# Fitting a three-helix minibinder to the Mgl repressor, one design at a time

The target is the Mgl repressor and galactose ultrainduction factor from Gammaproteobacteria.

Target sequence: MSTINDVSRLAGVSKATVSRVLSGSRGVKEASRLAVLRAVDELNYRPNVIAQSLLSQSTGCIGVICAMDNINQTTGYLYALEKQFSQHQKHLLLRFANTRTGVMSALDELSNGLCDDVLIIGARFPLEVESENVVLIDCPEAETVNSIQFDHVFAAETACNYLASQGGGRLR

Starting binder, the first reference: SESRRFLDLIAVFLSSMIGMDRVLEGRSEPIKRTLLEAGRREREARYRALGATPEELEFLANLERDAVEAVLAQ

Computed backbone of the complex, before any changes:
Amino acid sequence: MSTINDVSRLAGVSKATVSRVLSGSRGVKEASRLAVLRAVDELNYRPNVIAQSLLSQSTGCIGVICAMDNINQTTGYLYALEKQFSQHQKHLLLRFANTRTGVMSALDELSNGLCDDVLIIGARFPLEVESENVVLIDCPEAETVNSIQFDHVFAAETACNYLASQGGGRLR
Amino acid sequence: SESRRFLDLIAVFLSSMIGMDRVLEGRSEPIKRTLLEAGRREREARYRALGATPEELEFLANLERDAVEAVLAQ
Repeated sequence: MSTINDVSRLAGVSKATVSRVLSGSRGVKEASRLAVLRAVDELNYRPNVIAQSLLSQSTGCIGVICAMDNINQTTGYLYALEKQFSQHQKHLLLRFANTRTGVMSALDELSNGLCDDVLIIGARFPLEVESENVVLIDCPEAETVNSIQFDHVFAAETACNYLASQGGGRLR
Repeated sequence: SESRRFLDLIAVFLSSMIGMDRVLEGRSEPIKRTLLEAGRREREARYRALGATPEELEFLANLERDAVEAVLAQ
């Protein structure tokens, strides 16, 4: 997707001039207006006047899909995470889905521009996820090239051993 | 980069805390505190290895504190 910076470079004018052309302002030289419109057409740039003026930004939303059966023990750290997100003008969008279809439906909904990234936790059924912006946690039957798989037993062994210098393990 | 790193940091926190639940179950508060501190030190090493910025480390330190409070209040 082209950006206002791409239009500016191709048209040979400032971003301010591009913005004025796209907003319909009258104080723009005809040559500049034509160059901008030609660049917009050539790049297939889809202007949204307000969005172009604000420059595209992330949504600040991180989605979490909880696919585990027992959520009581996770509430505390999910609460802590939401608290810190709120203090930093980020948002946590939480969905519960305990079936493959439910998880994939939730993922589709959260990934369509609503969330920057999505975490899927605790699925006990096959999943196939290829997105760079999706991380799977404790989903042993999932097929993916871009996930962190975490075994509760390994974490427990690490903690019990008090391994100050021995991190990780089965995080792949 | 920056977006992916932050996601990885959150994933390290969540995956470790989820694994800690079973280790902490039924233990006395002093033992829970010892285990939580060991986990915190391991996670901090991972955050730094992932390249966490000073701002991200401050976020994570506050998150770790709130999470410990929440776990011990159970």

Structures and outcomes here are all computed, not measured: likely, but unverified.

1. Does L7Y/N62T give this binder better affinity for the target than the starting design has? No, about equal affinity is predicted. Position 7 is on the binder's helix 1, where L7 sits against the target's D117, L119 and V135. Y7 keeps all three and adds an H-bond to D117. On helix 3, T62 packs on Q84, which N62 only grazes. Elsewhere the binder's S3 loses its H-bond to D117 and R4 loses one to the backbone of E132. The new polar contact may simply be paying for the lost ones. The starting design stays the reference.

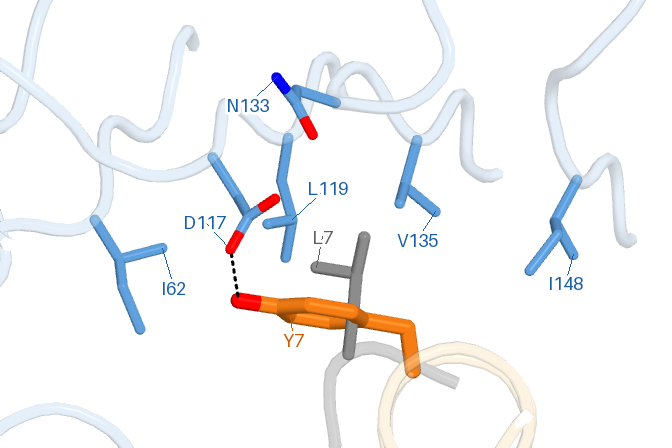
Close-up of L7Y, with the old side chain in gray, the new one in orange and target residues in blue, including D117, L119 and V135. Here and below, any dashes link polar atoms that lie close in one sampled model; the discussion ignores those that don't recur across predictions.

2. Quick question: does M17A/L35A make the binder bind the target better? Yes, binding is predicted to go up. M17, on helix 1, packs on the target's Y77 and H-bonds to it through its own backbone. A17 still packs on Y77, but that H-bond is gone. On helix 2, L35 packs on Y162, while A35 hardly reaches it. The binder's A67 picks up Y77 as I18 lets go of it. Two smaller side chains with fewer contacts don't obviously explain a gain, though less bulk may let the helices settle more comfortably. Both mutations carry forward into the new reference.

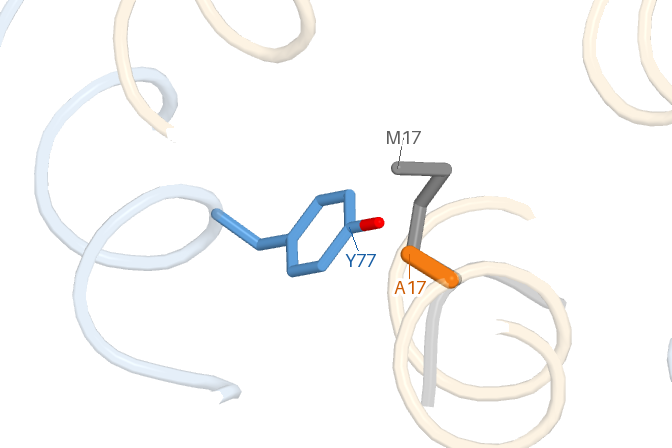
Close-up of M17A beside the target's Y77.

3. Any binding benefit from L7I/D21T? Yes, a predicted benefit. Both positions are on helix 1. I7 keeps D117 but swaps L119 and V135 for I62, while T21 packs on the target's Q73 just as D21 does. The binder shifts in its pose, and its Q74 gains an H-bond to the backbone of N72. Isoleucine's different shape may suit the spot near I62, but the two mutations come together, so neither can claim the gain. Both carry forward into the new reference.

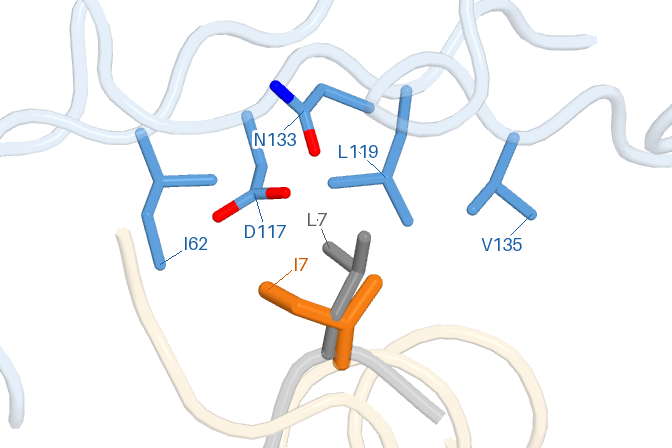
Close-up of L7I, with the target's I62, D117, L119 and V135 among the residues drawn.

4. Does F6L/L63F give this binder better affinity for the target than the reference has? No, poorer affinity is predicted. F6, on helix 1, packs on the target's I62, F85 and K90. L6 loses all three and only brushes H88. On helix 3, F63 keeps the contacts L63 has, with A80, L81 and Q84. The likelier weak point is position 6, where leucine is smaller and lacks the aromatic ring. The reference is unchanged.

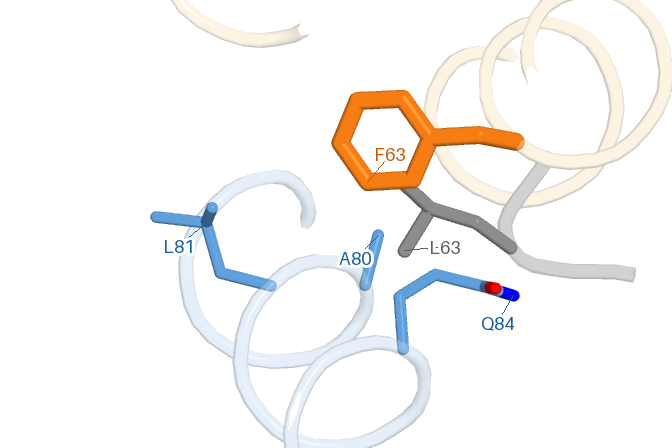
Close-up of L63F against the target's A80, L81 and Q84.

5. Quick question: does I31L/A67P make the binder bind better? No, it is predicted to bind far worse. On helix 2, I31 has no steady target contact, and L31 gains one with L163. On helix 3, P67 keeps A67's packing on Y77 and adds A80. Next door, though, the binder's D66 loses its packing on A80 and K83 and its H-bond to Q84. Proline disrupts helices, which probably disturbs this stretch. The reference is unchanged.

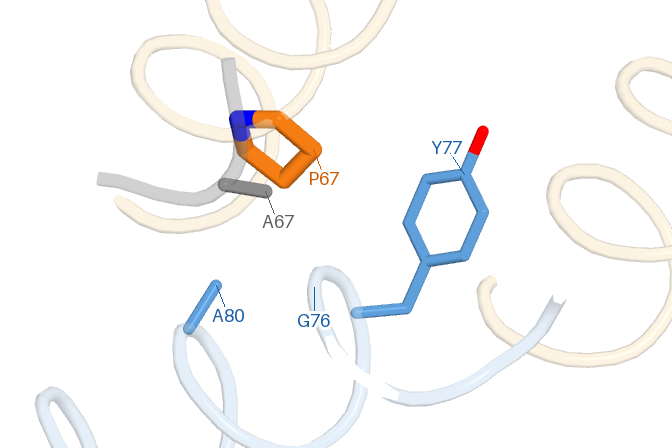
Close-up of A67P, with the target's G76, Y77 and A80.

6. Any binding benefit from D66E/V71I? None; it's a predicted liability. Both positions are on helix 3. D66 has a salt bridge with the target's K83 and an H-bond to Q84; E66 keeps the salt bridge but not the H-bond. V71 packs on G76 and Y77, whereas I71 only grazes Y77. Each new side chain is one carbon larger, and that extra size may fit poorly here. The reference is unchanged.

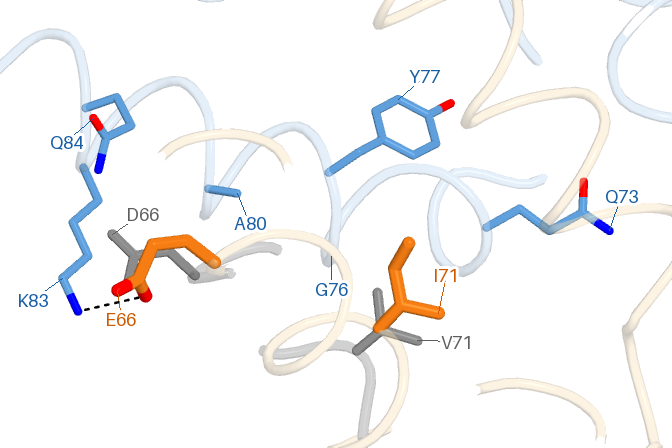
Close-up of D66E and V71I, with the target's G76, Y77, K83 and Q84 among the residues drawn.

7. Does I10L/F59Y give better affinity for the target than the reference has? No, much poorer affinity is predicted. On helix 1, L10 keeps I10's packing on L81 and adds F85. On helix 3, F59 packs on Q84, F85 and H88, and Y59 loses F85. The binder's Q74 also drops its H-bond to the backbone of N72. Tyrosine's polar hydroxyl may be unwelcome beside F85, but the changes in contact look small for so large a predicted drop. The reference is unchanged.

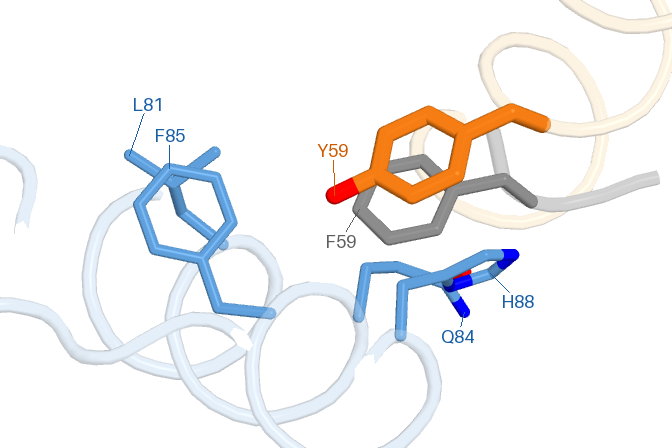
Close-up of F59Y, with the target's L81, Q84, F85 and H88.

8. Quick question: does I7L/A17M, which restores two of the starting residues on helix 1, make the binder bind better? No, it is predicted to bind worse. L7 regains the target's L119 and V135 but gives up I62. M17 packs on Y77, as A17 does. Around it, the binder's L14 and T21 move onto Y77 while V71 comes off it. Methionine's bulk may be crowding Y77, though the pair can't be separated. The reference is unchanged.

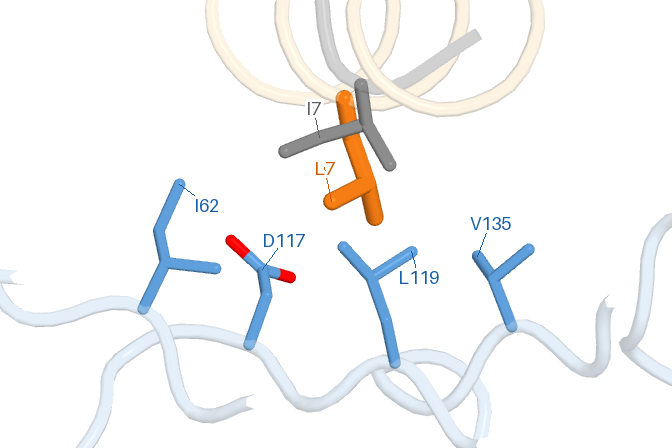
Close-up of I7L, with the target's I62, D117, L119 and V135.

9. Any binding benefit from S1P/I31E? Yes, a predicted benefit. S1, in the loop ahead of helix 1, has no steady target contact, while P1 packs on S58. On helix 2, neither I31 nor E31 has a steady contact. The pose shifts, and on helix 1 V12 gains F150, L14 gains V64 and S16 gains Y77. Charged glutamate may simply be more at ease than isoleucine at a position the target leaves uncovered. Both mutations carry forward into the new reference.

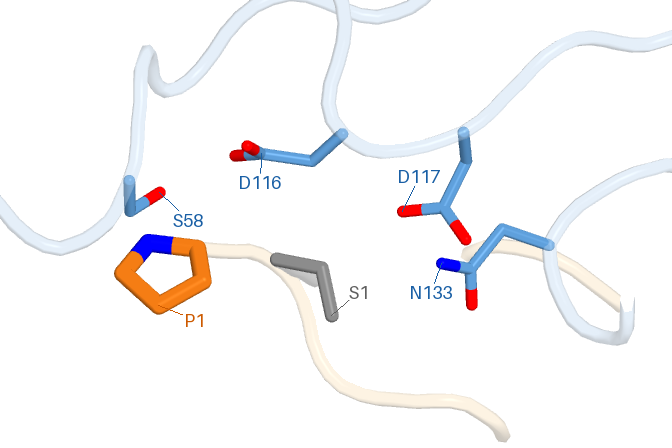
Close-up of S1P, with the target's S58, D116, D117 and N133.

10. Does A17M/R27K give this binder better affinity than the reference has? No, poorer affinity is predicted. A17 packs on T74 and Y77, and M17 keeps only Y77. In the loop after helix 1, R27 grazes L163 and K27 has no steady contact. Farther off, the binder's E2 loses its packing on I62 and its salt bridge with K90, and I10 loses F85. The larger methionine may again be a poor fit beside Y77. The reference is unchanged.

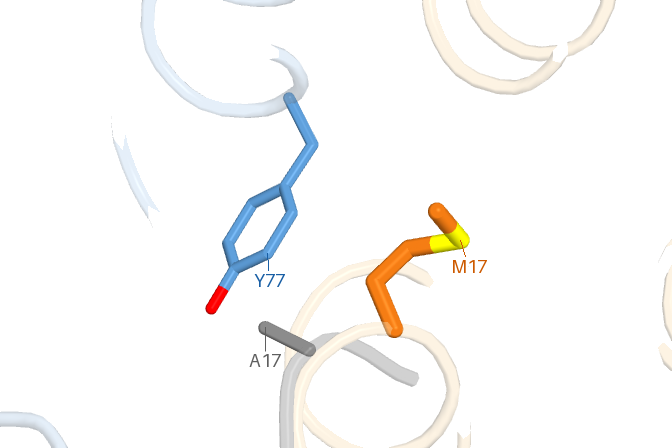
Close-up of A17M beside the target's Y77, with the old binder laid onto the new pose.

11. Quick question: does R27F/E42S make the binder bind better? No, it is predicted to bind worse. F27 has no steady target contact, where R27 at least grazes L163. On helix 2, E42 packs on T158, while S42 only skims T158 and F154. The binder's E2 again loses I62 and K90, and I10 loses F85. Serine's shorter side chain probably can't reach as far as glutamate's. The reference is unchanged.

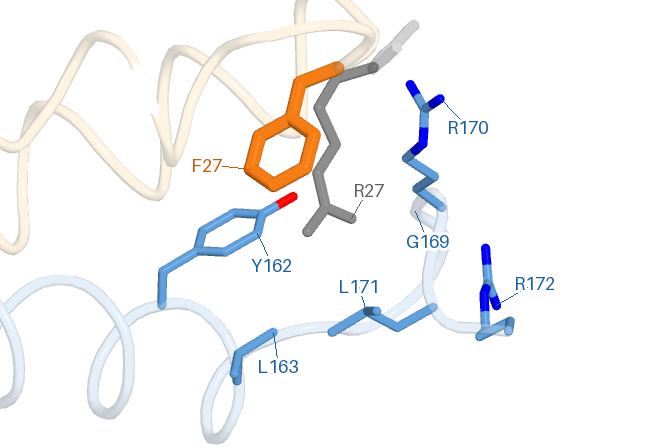
Close-up of R27F, with the target's Y162, L163 and residues 169 to 172.

12. Any binding benefit from F13Y/D66Y? None; a liability is predicted. On helix 1, Y13 keeps F13's packing on Y77, adds L81 and H-bonds to Y77's backbone. On helix 3, Y66 packs on A80, K83, Q84 and Q87 and H-bonds to Q87, but the salt bridge with K83 is gone. So is E2's with K90. Neutral tyrosine can't replace aspartate's charge opposite a lysine, which may outweigh the added contacts. The reference is unchanged.

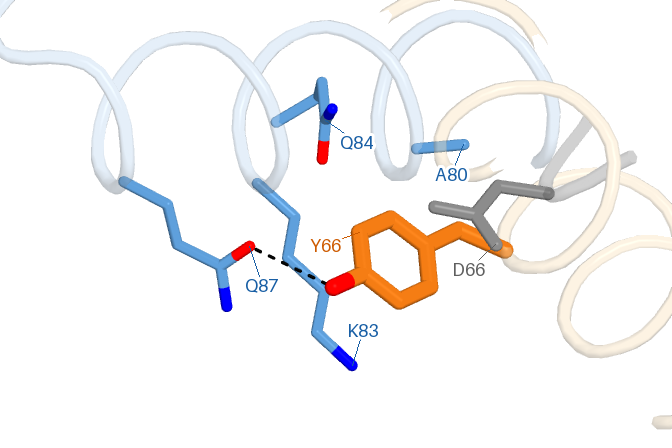
Close-up of D66Y, with the target's A80, K83, Q84 and Q87.

13. Does F6Q/D8K give better affinity than the reference has? No, much poorer affinity is predicted. Both positions are on helix 1. F6 packs on I62, F85 and K90, and Q6 barely meets K90. K8 packs on I148, which D8 only grazes. The binder's I7 gains L119 and V135, but E2 loses I62 and K90, and L14 loses V64. Polar glutamine is a poor stand-in for phenylalanine beside I62 and F85. The reference is unchanged.

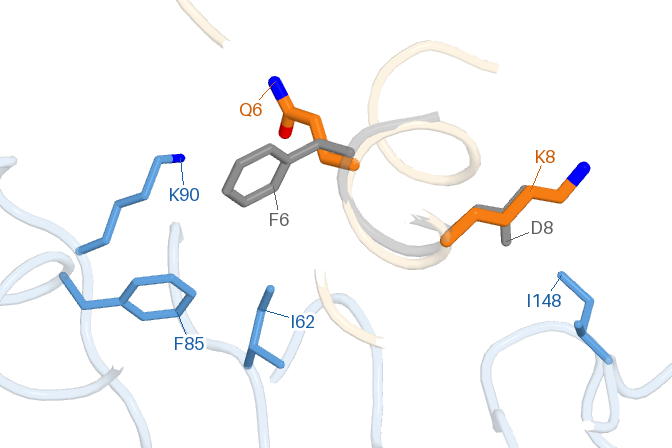
Close-up of F6Q and D8K, with the target's I62, F85, K90 and I148.

14. Quick question: does I18T/D66E make the binder bind better? No, binding is predicted to stay about the same. On helix 1, I18 packs on M68, I121, D138 and H152. T18 keeps M68 and D138, and adds an H-bond to D138. On helix 3, E66 holds the salt bridge with K83 but drops the H-bond to Q84. Threonine's new polar contact may offset the greasy packing it gives up. The reference is unchanged.

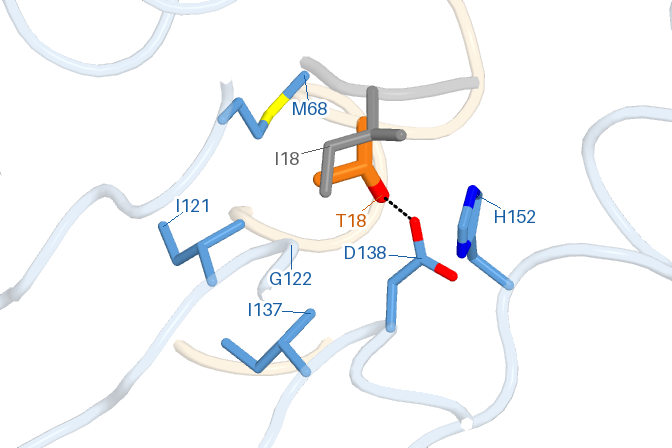
Close-up of I18T, with the target's M68, I121, D138 and H152 among the residues drawn.

15. Any binding benefit from R27L/R41P? None; it's a large predicted liability. R27 grazes L163 and R41, on helix 2, grazes Y162; L27 and P41 have no steady contact at all. The binder's E2 loses I62 and K90 once more, and I10 loses F85. Those direct contacts were slight, so the likelier problem is proline inside a helix. The reference is unchanged.

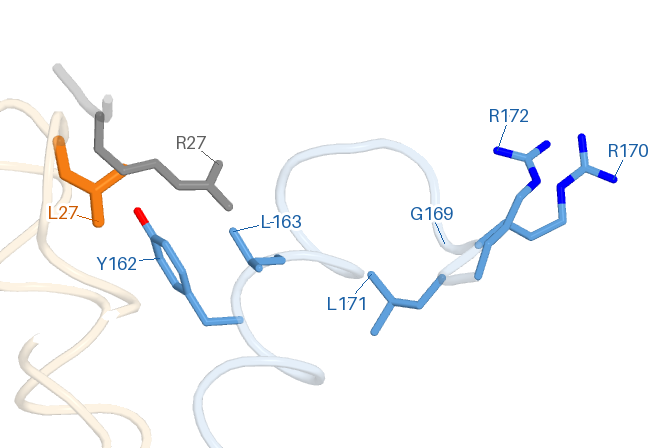
Close-up of R27L, with the target's Y162, L163 and residues 169 to 172.

The best design overall is therefore the one from the ninth question. It carries S1P, L7I, M17A, D21T, I31E and L35A, and is predicted to bind far better than the starting design.

Final binder: PESRRFIDLIAVFLSSAIGMTRVLEGRSEPEKRTALEAGRREREARYRALGATPEELEFLANLERDAVEAVLAQ

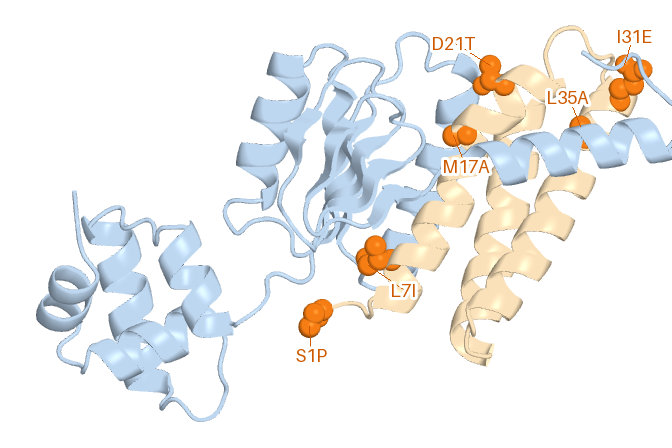
The whole final complex, with the target in pale blue, the binder in pale orange and the side chains that differ from the start as orange spheres.

So what does this target want from a binder? The predictions favor a greasy helix 1. F6 belongs against I62, F85 and K90: leucine and glutamine both lose that packing, in designs predicted to be worse. Position 7 suits isoleucine, though tyrosine in the starting design costs nothing overall. Position 17 seems to want a small side chain beside Y77, since both returns to methionine come out worse, each with a second mutation. Position 18 can apparently take threonine in place of isoleucine.

On helix 3, F59 faces F85 and H88, and D66 faces K83. An acid at 66 looks worth keeping: glutamate holds the salt bridge with mixed results, while tyrosine loses it in a poorer design. Near the binder's start, E2 pairs with K90, and all five designs that lose this salt bridge are predicted to be worse.

What to avoid: proline within helices 2 and 3, although it sits well in the loop at position 1; polar swaps for the phenylalanine at position 6; and casual changes to R27, whose three replacements all appear in poorer designs, never alone.